Researcher: An isoleucine sits among glutamates on a helix of our target, an EthD domain-containing protein from Rhodobacterales. How does the starting nanobody meet it?

The target sequence is: MAIARVSSFDFTTPESMRNALQRYKEEREIIFPHLELSMCVNTGPASFVDIAVYPDQDAADSNKEARQKFHDDVFGSSLKDEFYYEGDIDYFYQSETFKKLAL

The starting nanobody is: EVQLVESGGGLVQPGRSLTLSCAASGFLVEDANLGWYRQAPGKQRELVAAISDGELRYADSVKGRFTISRDNAKNSIYLQMNSLRPEDTALYYCAAYDLKTFNSYWGQGTQVTVSS

Modeller: Every structure and binding outcome here is predicted, not measured. That isoleucine is the target's I30, and the binder's N33, Y37 and Y97 gather around it. The binder's CDR2 loop lies by target P33 and H34, while CDR3 reaches a second helix carrying E65, A66 and K69.

Researcher: With that nanobody as the parent sequence, what comes of S to R at position 52 and Y to R at position 97?

Modeller: Predicted affinity decreases sharply. In the parent, S52 rests against target P33, and Y97 covers target I30, I31 and A66. The design has no reliable placement. A charge on that nonpolar patch is plausibly costly, but either mutation could be responsible.

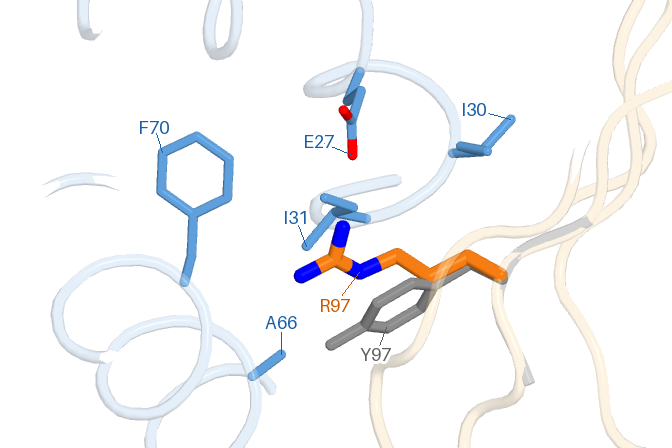
Y to R at position 97, overlaid on the parent's pose, with the old side chain gray, the new one orange and target E27, I30, I31, A66 and F70 blue. In every panel, a dashed line is a polar contact in that particular model; a bond that most other predictions lack is treated as absent in the text.

Researcher: What about L to K at position 99 with F to L at position 102?

Modeller: The pair is predicted to stabilize the complex, and this becomes the parent sequence. Position 99 has no consistent target contact before or after. L102 keeps the phenylalanine's packing against target E65 and K69, gives up A66 and adds a backbone hydrogen bond to K69. That points toward position 102, though neither mutation is tested alone.

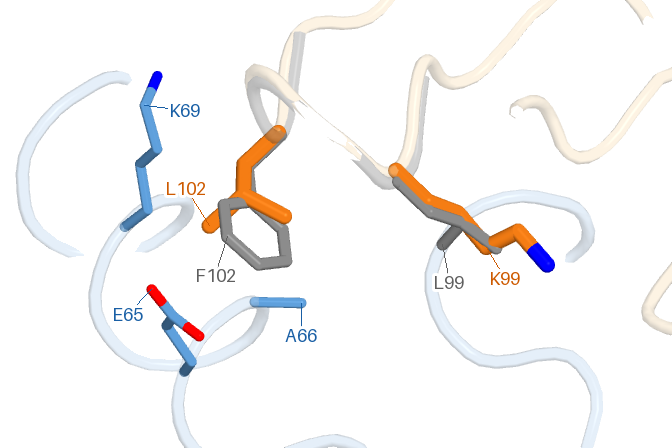
F to L at position 102 and L to K at position 99, with target E65, A66 and K69.

Researcher: And D to L at position 53, in CDR2?

Modeller: It is predicted to destabilize the complex severely. D53 hydrogen-bonds to target H34, which a leucine side chain cannot do. With no dependable pose for the design, though, it is unclear whether that bond explains so large a loss.

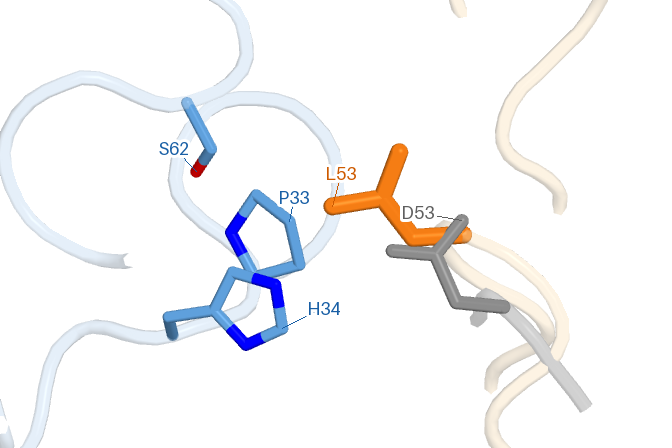
D to L at position 53, with target P33, H34 and S62.

Researcher: How does N to S at position 33 fare alongside Y to R at position 97?

Modeller: There is a large decrease in predicted affinity. The parent's N33, in CDR1, lies against target I30 and hydrogen-bonds to its backbone, while Y97 touches the same isoleucine. The new contacts are uncertain. Serine may be too short and arginine too polar, but their effects cannot be separated.

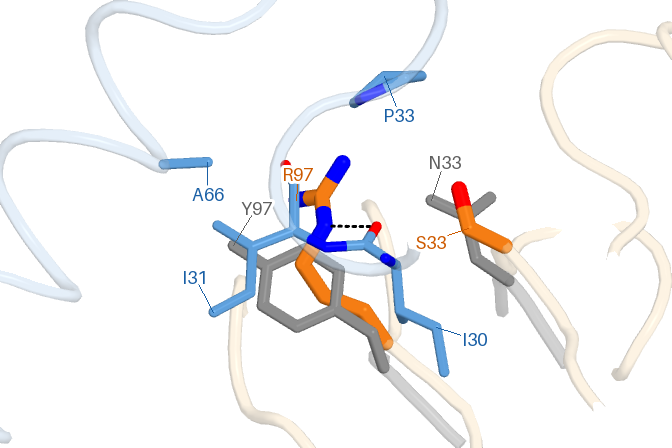
Y to R at position 97 and N to S at position 33, with target I30, I31, P33 and A66.

Researcher: Take Y to M at position 97 and L to H at position 102.

Modeller: Predicted affinity decreases steeply. Methionine replaces the ring over the target's isoleucines with a flexible chain, and histidine brings a polar ring where leucine meets target E65 and K69. Either might loosen the packing, but no trustworthy pose emerges to show it.

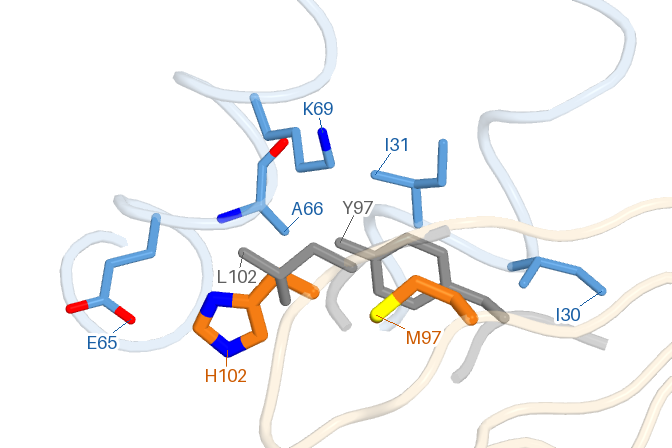
L to H at position 102 and Y to M at position 97, with target I30, I31, E65, A66 and K69.

Researcher: What do A to K at position 95 and N to H at position 103 do in CDR3?

Modeller: They are predicted to destabilize the complex. A95 only grazes target I30, whereas K95 packs against I30 and E27 and forms a salt bridge with E27. However, H103 loses the asparagine's hydrogen bond to target K69, and the binder's Y37 and Y97 come off I30. The new salt bridge apparently does not repay those losses.

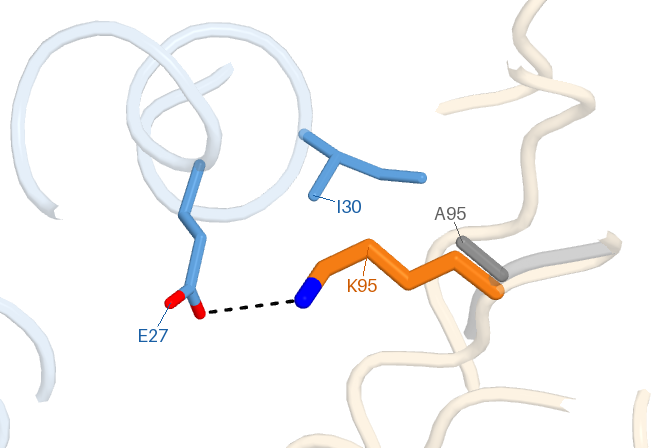
A to K at position 95, with target E27 and I30.

Researcher: And D to W at position 53 with R to N at position 57?

Modeller: Predicted affinity is essentially unchanged, so the parent sequence stays. Position 53 trades its hydrogen bond to target H34 for packing against P33. R57 bonds to the backbone of target E29, and N57 both bonds to and lies against that glutamate. Elsewhere, binder Q44 gains target Q22 while binder S52 leaves P33, among other shifts that seem to cancel.

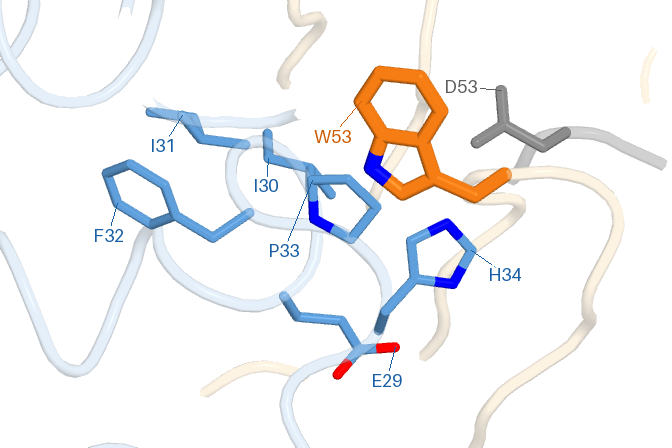
D to W at position 53, with target E29 through H34.

Researcher: Suppose R to N at position 57 comes with Y to W at position 97.

Modeller: That design is predicted to destabilize the complex greatly. It cannot be placed with confidence, so the fate of the parent's contacts with target E29, I30, I31 and A66 is unknown. Since N57 is tolerated in the previous design, suspicion falls on tryptophan, which may be too bulky here.

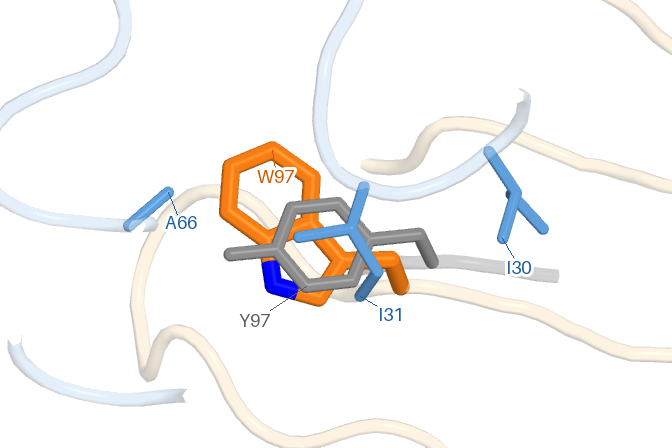
Y to W at position 97, with target I30, I31 and A66.

Researcher: What about L to P at position 102 alone?

Modeller: Predicted affinity decreases. Proline still touches target K69 but loses the leucine's packing against E65 and its backbone hydrogen bond to K69. The binder's neighbouring N103 also loses its bond to K69, suggesting that proline's constrained backbone reshapes this part of CDR3.

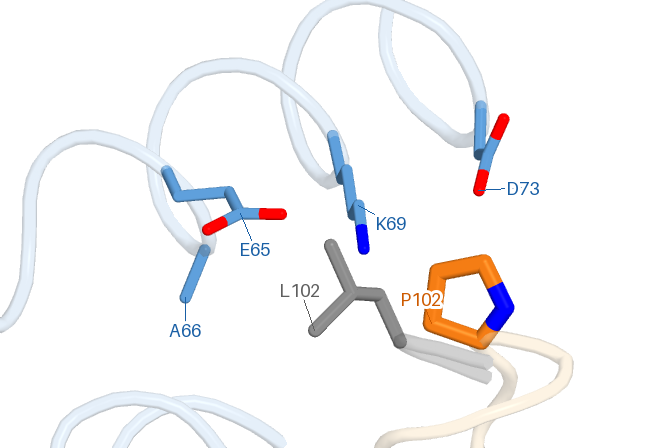
L to P at position 102, with target E65, A66, K69 and D73.

Researcher: And D to N at position 53 plus L to N at position 102?

Modeller: Together they are predicted to destabilize the complex. N53 keeps the hydrogen bond to target H34 and adds contact with P33, which binder S52 loses. N102 rests on target A66 and K69, without the leucine's E65 contact or backbone bond. Position 102 may be the costlier change, but the design does not isolate it.

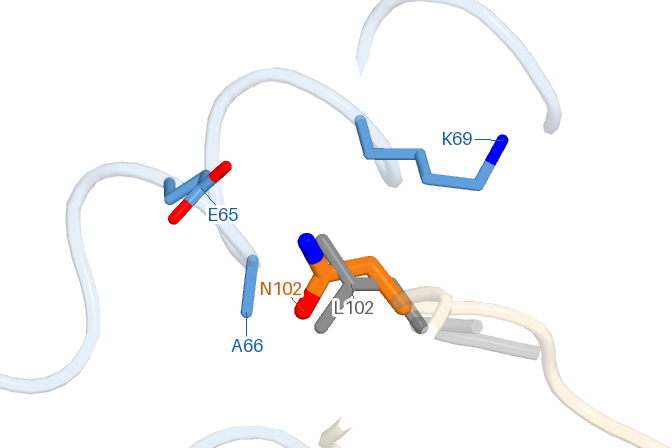
L to N at position 102, with target E65, A66 and K69.

Researcher: How about L to V at position 34 and L to K at position 102?

Modeller: Predicted affinity decreases by a wide margin. The parent's L34, in CDR1, only brushes target I30, while L102 lies against target E65 and K69. The design lacks a credible pose. Lysine might repel K69, or valine might disturb the nanobody's own core.

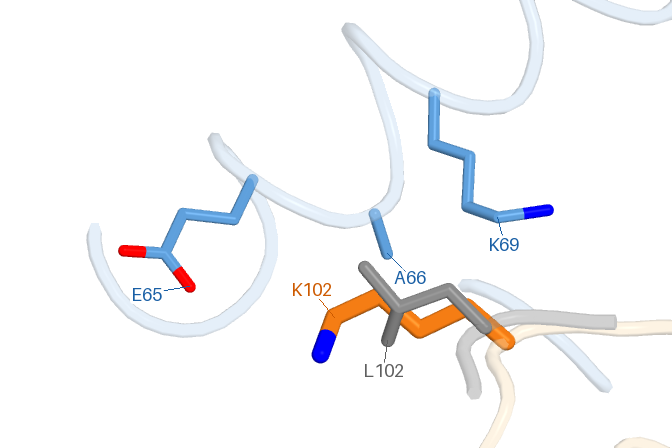
L to K at position 102, with target E65, A66 and K69.

Researcher: What follows from S to N at position 52 and S to V at position 104?

Modeller: Predicted affinity increases, and both mutations enter the parent sequence. N52 keeps the contact with target P33 and adds a hydrogen bond to the backbone of E29. V104 exchanges the serine's hydrogen bond to target E27 for packing against E27 and I31. Binder Q44 also gains target Q22, while binder D53 releases H34. Longer reach at 52 and a nonpolar surface at 104 may both help.

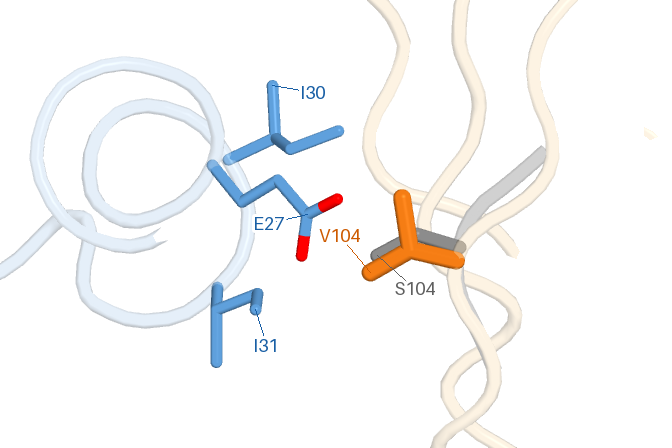
S to V at position 104, with target E27, I30 and I31.

Researcher: Consider N to D at position 33 with R to K at position 57.

Modeller: These are predicted to destabilize the complex strongly. D33 only skims target I30 and P33, losing the asparagine's bond to the I30 backbone. K57 bonds to the backbone of target P33 in place of the salt bridge that R57 now makes with E29, and binder N52 loses its bond to E29's backbone. Aspartate cannot donate a hydrogen bond and brings negative charge to an acidic helix, which probably contributes.

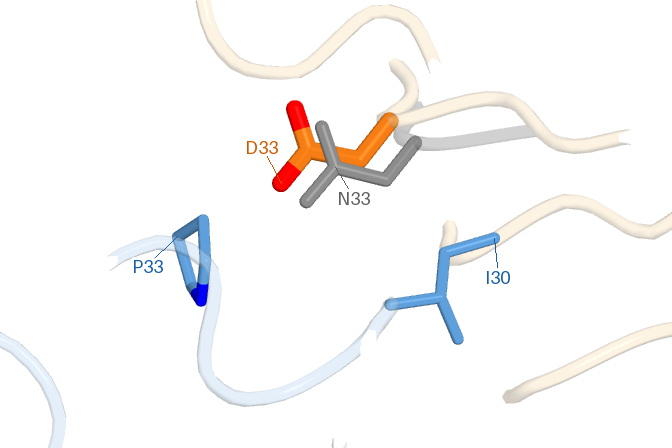
N to D at position 33, with target I30 and P33.

Researcher: And Y to F at position 97?

Modeller: This mutation is predicted to stabilize the complex and joins the parent sequence. Y97 touches target I30 and I31 but by now no longer A66. F97 keeps the isoleucines and regains A66, which binder L102 also reaches. The nonpolar patch seems to prefer the same ring without its hydroxyl.

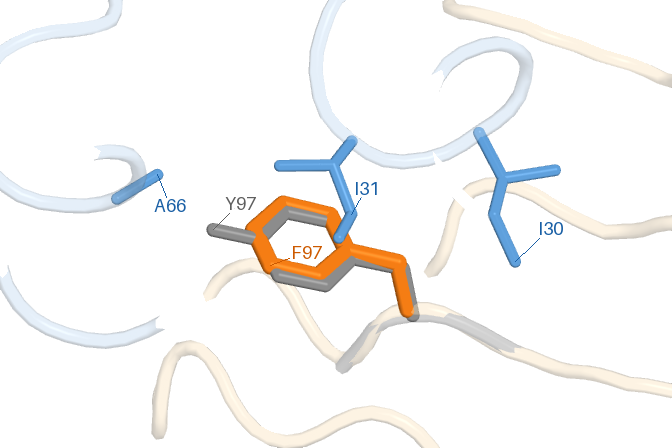
Y to F at position 97, with target I30, I31 and A66.

Researcher: What about N to Q at position 103 with V to N at position 104?

Modeller: Predicted affinity decreases sharply. The longer Q103 loses the hydrogen bond to target K69 and hardly touches it. N104 bonds to target E27 but gives up the valine's packing against E27 and I31, and the binder's framework residue W106 loses its hold on E27. Either mutation could account for the drop.

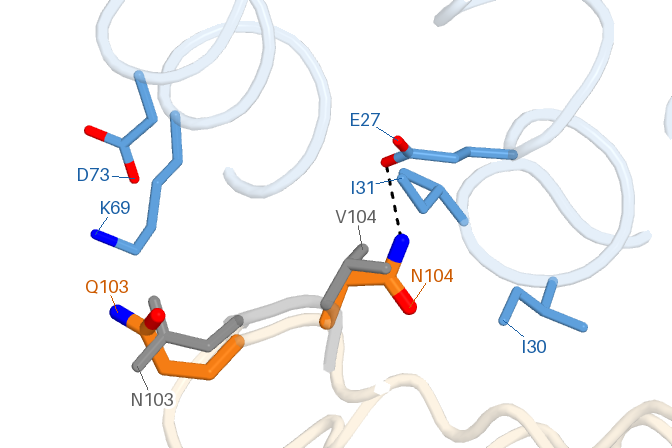
V to N at position 104 and N to Q at position 103, with target E27, I30, I31, K69 and D73.

Researcher: How does R to Y at position 57 fare?

Modeller: It is predicted to destabilize the complex. The arginine's salt bridge to target E29 disappears, and tyrosine finds no lasting partner. Binder D53 regains its bond to target H34, apparently without making up the difference.

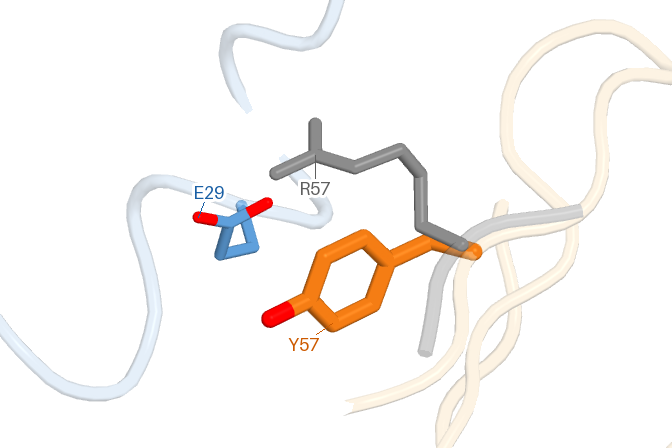
R to Y at position 57, with target E29.

Researcher: And V to N at position 104 by itself?

Modeller: The decrease in predicted affinity is large, even with N103 intact. Packing against target E27 and I31 again gives way to a hydrogen bond with E27, and binder W106 loses its own bond to that glutamate. Asparagine may both uncover I31 and compete with W106.

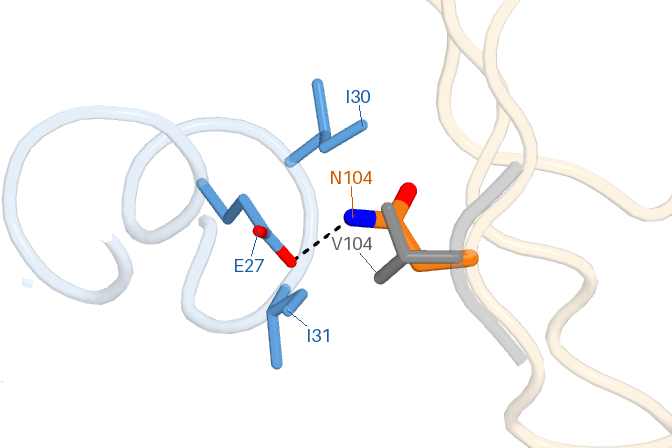
V to N at position 104, with target E27, I30 and I31.

Researcher: Which design ranks highest overall?

Modeller: The one carrying N52, F97, K99, L102 and V104, with predicted affinity far above that of the starting nanobody.

Its sequence is: EVQLVESGGGLVQPGRSLTLSCAASGFLVEDANLGWYRQAPGKQRELVAAINDGELRYADSVKGRFTISRDNAKNSIYLQMNSLRPEDTALYYCAAFDKKTLNVYWGQGTQVTVSS

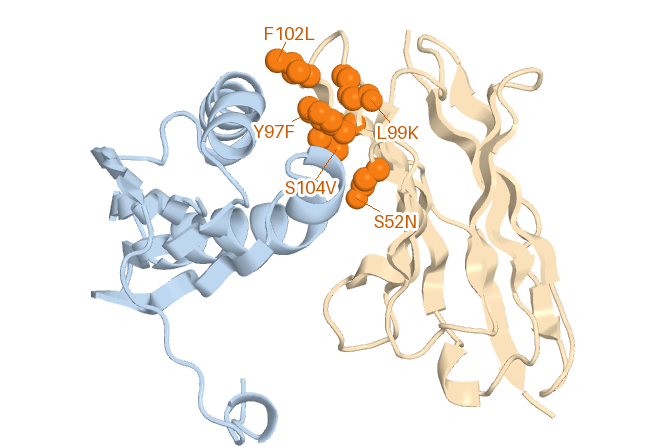
The whole final complex, with the target pale blue, the binder pale orange and side chains that differ from the start as orange spheres.

Researcher: So what does this target want from a binder?

Modeller: The predictions favor a nonpolar centre of moderate bulk: phenylalanine at binder position 97 over target I30, I31 and A66, valine at 104 against E27 and I31, and leucine at 102 along E65, A66 and K69.

Around it they favor well-placed polar groups, with binder N33 and N52 bonding to the target backbone at I30 and E29, N103 bonding to K69, and R57 pairing with E29. The framework takes part too: binder Y37, R45 and W106 meet target E26, Q44 meets Q22, and L47 meets E29.

They disfavor asparagine at 104, proline at 102, tyrosine at 57 and leucine at 53. On the weaker evidence of paired mutations, they also disfavor charged, flexible or larger residues at 97, polar ones at 102, and replacing N33 or N103. An added hydrogen bond or salt bridge does not appear to be worth displacing the packing on the target's isoleucines.